Target: Core-binding (CB) domain-containing protein from Actinomycetes

Target sequence: MRAFPVDLPSGQRYWTVIDDDLCVVPVADQWLRFLRFGRSRAELTTKSHANGAALYFRWCLATGRNWTEAARDLGLFMVWLKYTPSRPVNGSTAVVFGPGAKPVRGERRINAILTAVRGLLSHAVSVGAAPGSVLGQI

Starting binder sequence: MKSLLELLKELIKEGKTPKEPIKAMIKKGANPEEAKKAFEKVLGPQEAEIYASLFKYAYEKAKKYGLDGFLN

Co-folded model of the target and the binder:
Amino acid sequence: MRAFPVDLPSGQRYWTVIDDDLCVVPVADQWLRFLRFGRSRAELTTKSHANGAALYFRWCLATGRNWTEAARDLGLFMVWLKYTPSRPVNGSTAVVFGPGAKPVRGERRINAILTAVRGLLSHAVSVGAAPGSVLGQI
Amino acid sequence: MKSLLELLKELIKEGKTPKEPIKAMIKKGANPEEAKKAFEKVLGPQEAEIYASLFKYAYEKAKKYGLDGFLN
């Protein structure tokens, strides 16, 4: 899962989320298009939101979670964000993760990612892609 | 000999992921402009924009690392 820039005929860009098969994540693409064009948000704002959404879906895949049901476990996502790098650490030597290791993300960045994920999940509920119960969990 | 457009129509009809038609079009020698025109004829405008951006990315990676290089 990663953020990916889409170039438009106008010369403008928006950012989406793609998997390893180059498939867009439909709910994320719909949300990010809405932010860019429906809410007139800046490209760099949508890039930041796309990166946050990509981390959420990557966490869901890594932990075997359904992305709508995973909303109940956002506390565990925060711990994962604190200690899980976006890319493999250099070298093939053992890397220590989790409490007791140096955090890879600060609180401000984690909170920005959570704000993006709450926005994604709220959008998903509003368009019928997620059950309304998700709103009580975020 | 299949045209670029005929190849794309077949792969889309088969329900392949974007990786498959992009790889096939690079193998057939399409450049980003040729691929963009083909996507615009076969896909809706939103999908064509996505595929054109994916193709351009994959094309540049294939030039540097060979056809298998963009799969990683």

All structures and changes in binding described here were computed, not measured.

## Candidate 1

In T17S+K19R+I50V+L54Y, binder Thr17 and Lys19 had contacted the target's Asp20–Cys23 loop, Ile50 its Val6 and Val24, and Leu54 its Phe4 and Leu22. With these substitutions, predicted binding ended up far weaker than in the starting design, which was retained. No reliable complex was modelled, so no single substitution could be blamed.

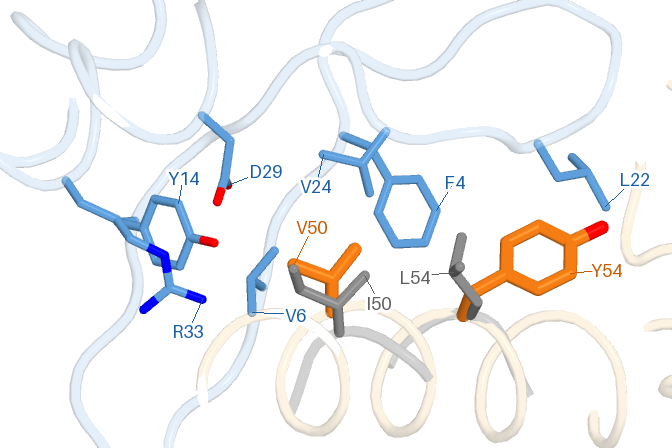
I50V and L54Y near target Phe4, Val6, Leu22 and Val24, with old side chains gray, new ones orange and target residues blue. The close-ups each come from a single predicted structure, whose polar contacts are dashed; only those that persist from model to model count as bonds in the text.

## Candidate 2

E49V+I50M replaced binder Glu49, which touched target Leu8 and Pro9 and formed a salt bridge with Arg33, and Ile50, which met target Val6 and Val24. The pair likely made the binder neither tighter nor looser, and was not kept. Both positions preserved their nonpolar contacts, and binder Leu54 reached target Ile18. The salt bridge disappeared, suggesting that it was dispensable or its loss was offset.

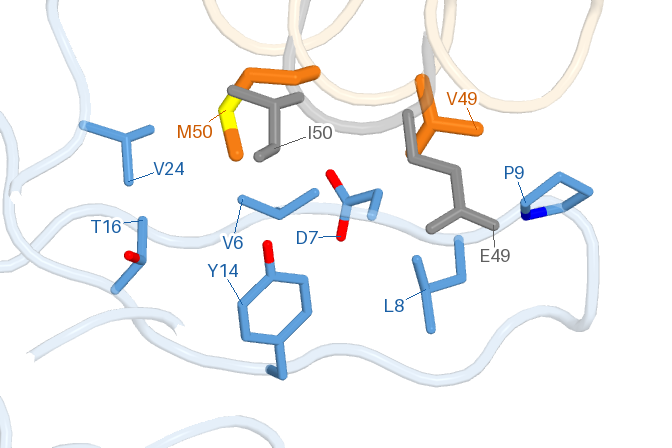
E49V and I50M beside target Val6, Leu8, Pro9 and Val24.

## Candidate 3

S53D+F70Y altered binder Ser53, which lay against target Phe4 and Val6 and hydrogen-bonded to the Asp7 backbone, and Phe70, which had no steady target contact. Against the starting design, the prediction was far worse, and both were discarded. The complex could not be modelled reliably. Aspartate may have been unsuitable because it brought charge to a nonpolar strand surface and could not donate a hydrogen bond.

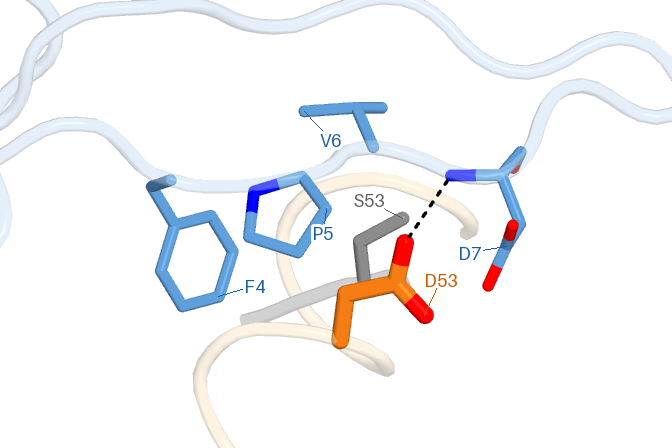
S53D beside target Phe4, Val6 and Asp7.

## Candidate 4

T17N+P18W+E49F+I50R changed binder Thr17 and Pro18, which faced the target's Asp21–Cys23 stretch, and Glu49 and Ile50, which together covered target Val6, Leu8, Pro9, Val24 and Arg33. Introducing them left a far weaker predicted binder, and the starting design stood. Its placement was uncertain, though added bulk and charge might have disturbed both contact regions.

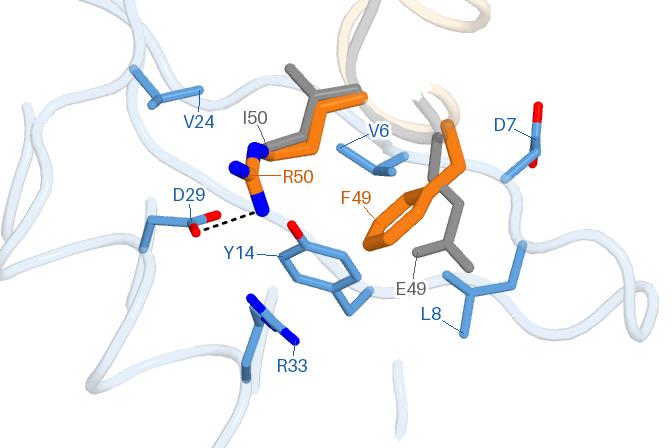
E49F and I50R near target Val6, Leu8, Val24 and Arg33.

## Candidate 5

E49D+L71T shortened binder Glu49, the salt-bridge partner of target Arg33, and replaced Leu71, a loop residue without steady target contact. The pair likely tightened binding, giving a new best design so far. Asp49 lost the salt bridge but still touched target Leu8 and Pro9, while binder Thr71 reached target Leu22 and binder Leu54 gained target Ile18. The Ile18 contact had also appeared in candidate 2 without net benefit, making the Leu22 contact a plausible but untested explanation.

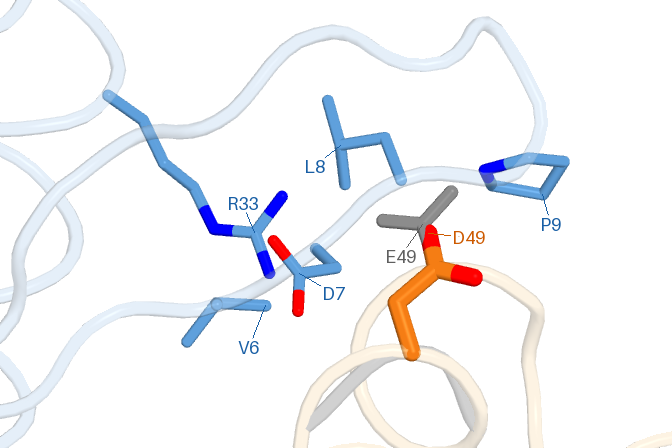
E49D near target Leu8, Pro9 and Arg33.

## Candidate 6

In K23L+Q46W+D49W+Y57M, binder Lys23 had lacked steady target contact, Gln46 had met target Arg33, and Asp49 had touched target Leu8 and Pro9. Binder Tyr57 had contacted target Phe4 and hydrogen-bonded to Arg2. Compared with the best design so far, the prediction was better, and all were carried forward.

Trp46 spread across target Tyr14, Arg33 and Phe37, Trp49 kept Leu8 and Pro9, and Met57 retained only Phe4. Leu23 stayed off the interface. Greater nonpolar coverage may have outweighed the lost hydrogen bonding, although no substitution was isolated.

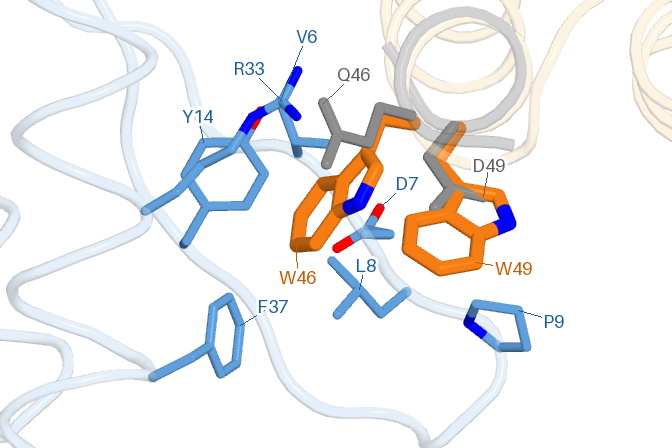
D49W and Q46W near target Leu8, Pro9, Tyr14, Arg33 and Phe37.

## Candidate 7

P18E+K61Y replaced binder Pro18, which rested on target Leu22 and Cys23, and Lys61, which had no steady partner. With this pair, modelled binding ended up far weaker, and it was dropped. Glu18 kept only Cys23, and Tyr61 found no steady contact. The binder also lost its Lys19 salt bridge to target Asp21 and its Thr71 contact with Leu22. Glutamate probably suited this acidic loop and its exposed leucine less well than a compact, nonpolar proline.

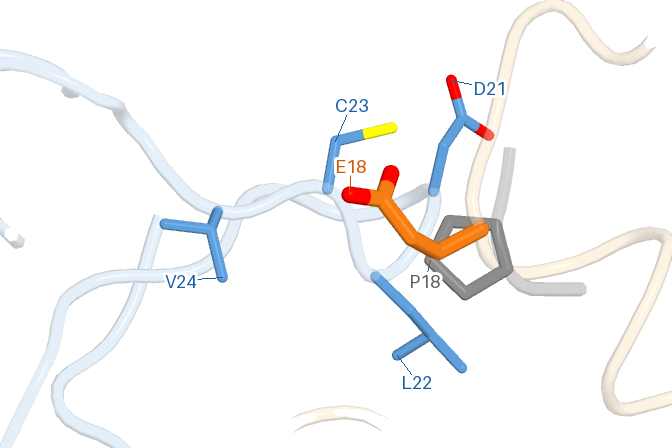
P18E beside target Asp21, Leu22 and Cys23.

## Candidate 8

K19R+W46F changed binder Lys19, which touched target Leu22 and paired with Asp21, and Trp46, which covered target Tyr14, Arg33 and Phe37. It likely made the binder looser than the best design so far and was not adopted. Phe46 kept the same partners, whereas Arg19 traded the lysine's contacts for a hydrogen bond to the target Asp20 backbone. Binder Thr71 also left target Leu22. Preserving positive charge therefore did not seem sufficient to preserve the fit.

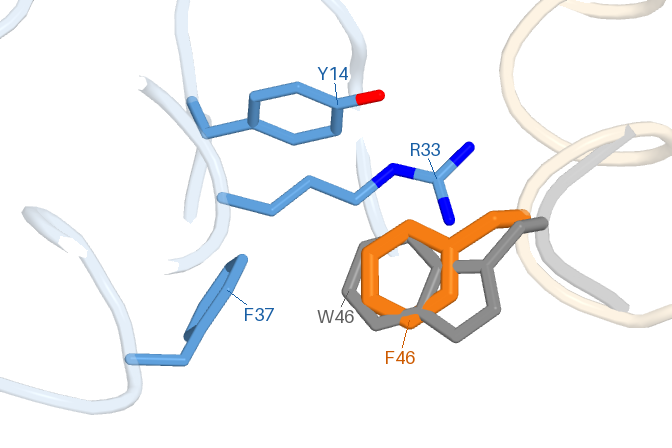
W46F beside target Tyr14, Arg33 and Phe37.

## Candidate 9

K19H+M57Y replaced binder Lys19, at target Asp21 and Leu22, and reverted Met57, at target Phe4. Against the best design so far, the computed result was worse, so neither was kept. Tyr57 restored the hydrogen bond to target Arg2, but His19 only grazed the loop. The shorter, largely neutral histidine may have cost more than the restored bond returned.

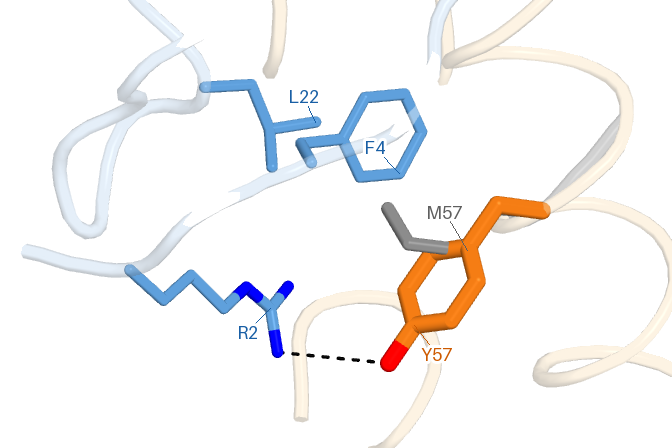
M57Y near target Arg2 and Phe4.

## Candidate 10

K19Q+L54V removed the charge of binder Lys19, paired with target Asp21, and shortened Leu54, which met target Phe4 and Leu22. The substitutions left a far weaker predicted binder and were rejected. Gln19 made only marginal contact with the loop, while Val54 kept both partners. Binder Tyr51 newly touched target Val24 and hydrogen-bonded to its backbone, apparently too little to offset the weakened loop contact or valine's smaller surface.

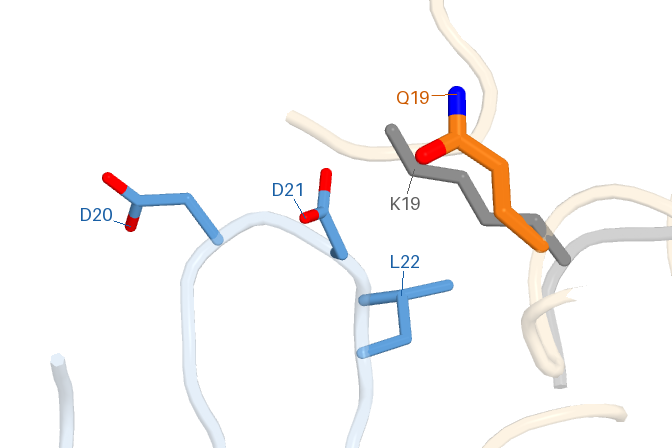
K19Q beside target Asp20, Asp21 and Leu22.

## Candidate 11

I50R+L54F enlarged binder Ile50, on target Val6 and Val24, and Leu54, on target Phe4 and Leu22. The pair likely loosened binding and was set aside. Arg50 kept both valines, hydrogen-bonded to target Tyr14 and formed a salt bridge with Asp29, but approached the like-charged Arg33. Phe54 also touched target Ile18. Elsewhere, binder Lys19 exchanged its salt bridge for a hydrogen bond to the target Asp20 backbone, and binder Thr71 lost target Leu22. Repulsion and crowding may have outweighed the added bonds.

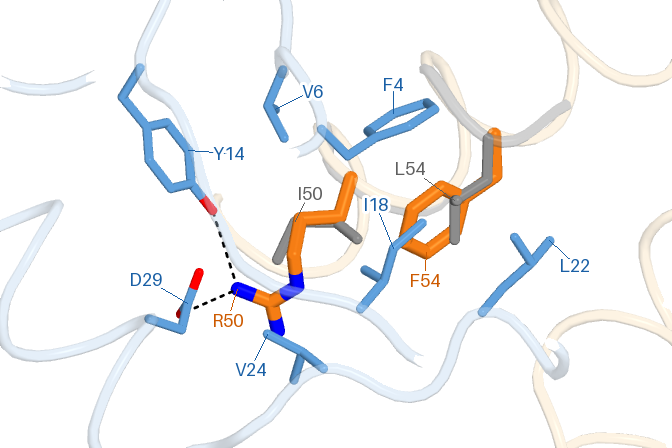
I50R and L54F among target Phe4, Tyr14, Ile18, Leu22, Val24 and Asp29.

## Candidate 12

P21T+W46K replaced binder Pro21, which had no steady target contact, and Trp46, which spanned target Tyr14, Arg33 and Phe37. The prediction was better, and this candidate became the best design so far.

Thr21 remained off the interface, and Lys46 touched only Arg33, despite their like charges. Binder Lys19 exchanged its salt bridge with target Asp21 for a hydrogen bond between their backbones, and binder Thr17 lost target Cys23. These contacts did not readily explain the gain, although removing a helical proline may have let the binder settle better against the loop.

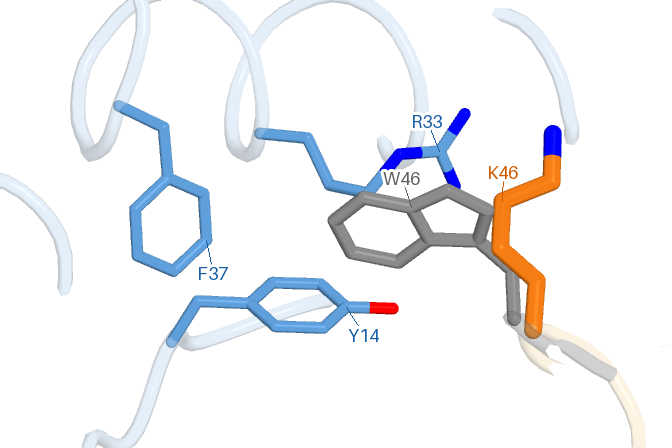
W46K near target Tyr14, Arg33 and Phe37.

## Candidate 13

L54A+K61Q truncated binder Leu54, which met target Phe4, Ile18 and Leu22, and neutralized Lys61, which lay near the like-charged target Arg2. With both in place, predicted binding ended up far weaker, and neither was retained. Ala54 reached only Phe4, and Gln61 had no steady partner. Binder Thr71 lost both target Leu22 and a backbone hydrogen bond with Arg2. An underfilled hydrophobic patch probably outweighed any relief of repulsion.

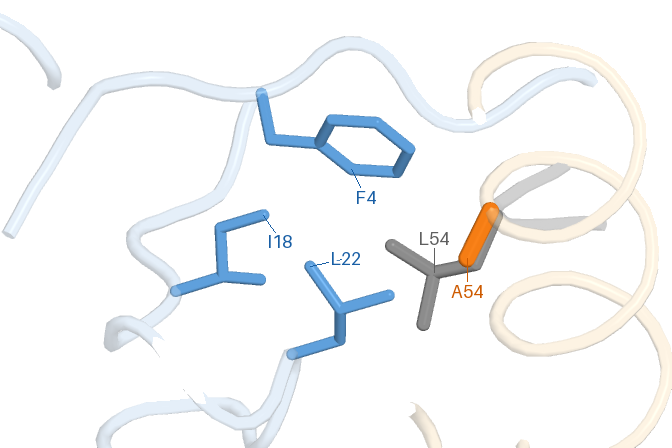
L54A facing target Phe4, Ile18 and Leu22.

## Candidate 14

P18A+K19R+I50V+L54P changed binder Pro18 and Lys19, on the target's Asp21–Cys23 stretch, and Ile50 and Leu54, on its neighbouring hydrophobic surface. The set likely made the binder far looser and was discarded. No dependable binding arrangement emerged. Proline at 54 could have distorted the main contact helix, but its effect was not separable.

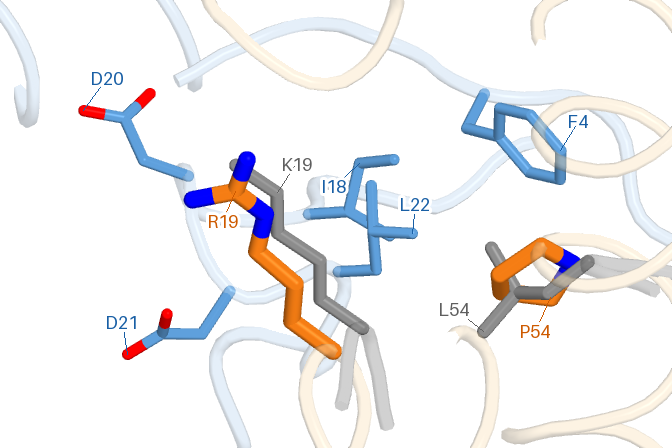
K19R and L54P near target Phe4, Ile18, Asp21 and Leu22.

## Candidate 15

K46M+L67F replaced binder Lys46, next to target Arg33, and Leu67, a loop residue without steady target contact. Against the best design so far, the modelled result was worse, and the pair was dropped. Met46 removed the like-charge pairing and added target Tyr14, while Phe67 made no steady contact. Binder Thr71, however, lost target Arg2 and Leu22, possibly because the nearby phenylalanine shifted its loop.

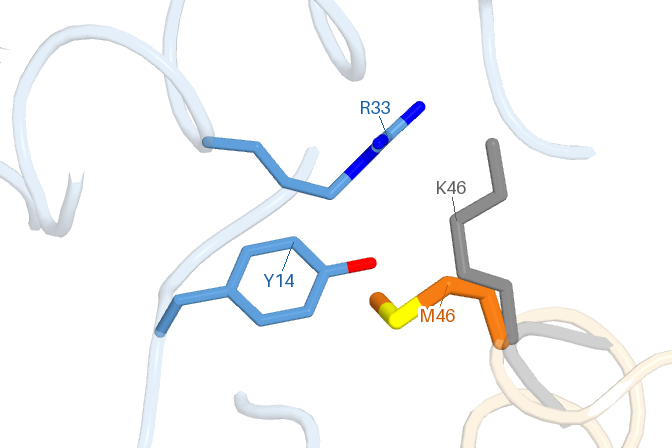
K46M beside target Tyr14 and Arg33.

## Candidate 16

K19F+M57A altered binder Lys19, on target Asp21 and Leu22, and Met57, on target Phe4. These substitutions left a weaker predicted binder and were not kept. Phe19 preserved the lysine's contacts, including the backbone hydrogen bond, and Ala57 still touched Phe4. Binder Thr71 again lost target Arg2 and Leu22. That loss, thinner coverage of Phe4 or the missing positive charge could each have contributed.

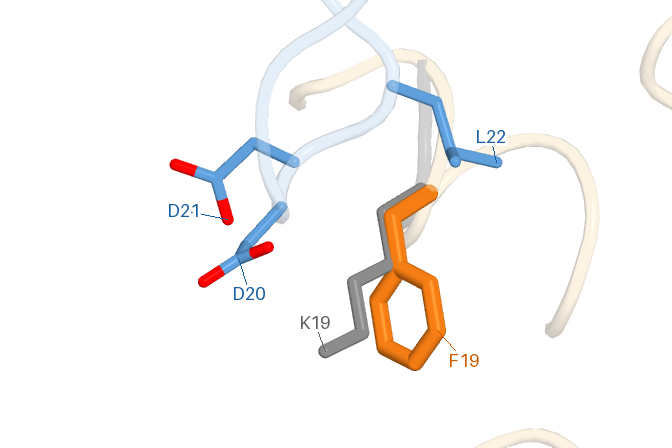
K19F beside target Asp20, Asp21 and Leu22.

## Candidate 17

K19L+I22Q replaced binder Lys19, on target Asp21 and Leu22, and Ile22, which only brushed target Leu22. The pair likely made binding far looser and was rejected. Both positions kept their contacts, while binder Thr71 lost target Arg2 and Leu22. The contacts did not explain the size of the decline; a polar residue at 22 may have unsettled the binder's own packing.

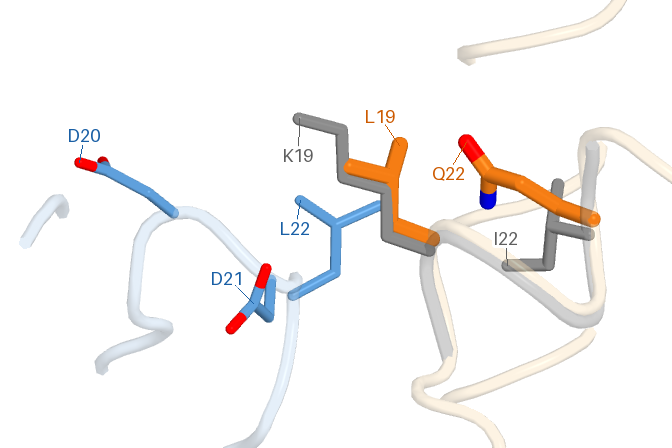
K19L and I22Q near target Asp20, Asp21 and Leu22.

## Candidate 18

P18Q+K19E changed binder Pro18, on target Leu22 and Cys23, and Lys19, on target Asp21 and Leu22. Compared with the best design so far, the prediction was far worse, and neither was adopted. The binder could not be placed with confidence. Charge reversal beside target Asp20 and Asp21, together with loss of the proline, was a plausible cause.

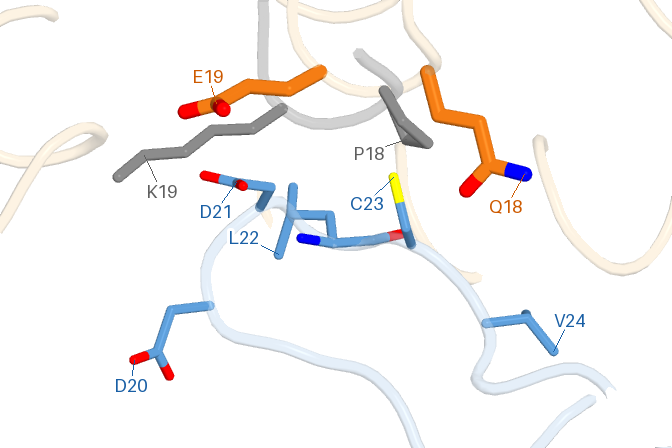
K19E and P18Q beside the target's Asp20–Val24 loop.

## Final design and target preferences

Candidate 12 was the best overall, with a confidently modelled interface and far better predicted binding than the starting design. It carried P21T+K23L+Q46K+E49W+Y57M+L71T.

Final binder sequence: MKSLLELLKELIKEGKTPKETILAMIKKGANPEEAKKAFEKVLGPKEAWIYASLFKMAYEKAKKYGLDGFTN

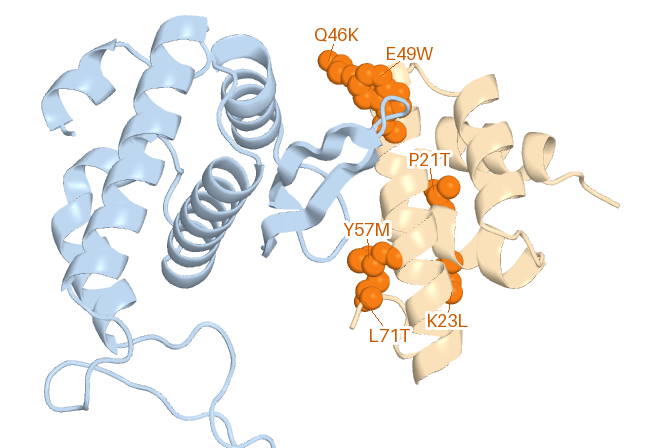
The whole final complex, with the target pale blue, the binder pale orange and side chains differing from the start shown as orange spheres.

Because substitutions were always combined, preferences at single positions remained inferences. The predictions favored a nonpolar helical face, with binder Ile50 on target Val6 and Val24, Leu54 on Phe4, Ile18 and Leu22, Met57 on Phe4, and Trp49 on Leu8 and Pro9. Small, neutral binder Ser53 supplied a hydrogen bond to the target Asp7 backbone.

At the target's acidic loop, the predictions favored binder Pro18 and Lys19, although the lysine's salt bridge appeared unnecessary. Binder Thr71 contacted target Leu22 and Arg2, and every candidate that lost its Leu22 contact had weaker predicted binding. Binder position 46 showed no clear need for an aromatic side chain.

The predictions argued against acidic residues at binder positions 18, 19 and 53, arginine at 50, a polar residue at 22, and either shrinking or enlarging Leu54. They favored preserving the fit around target Phe4 and Leu22 over adding salt bridges.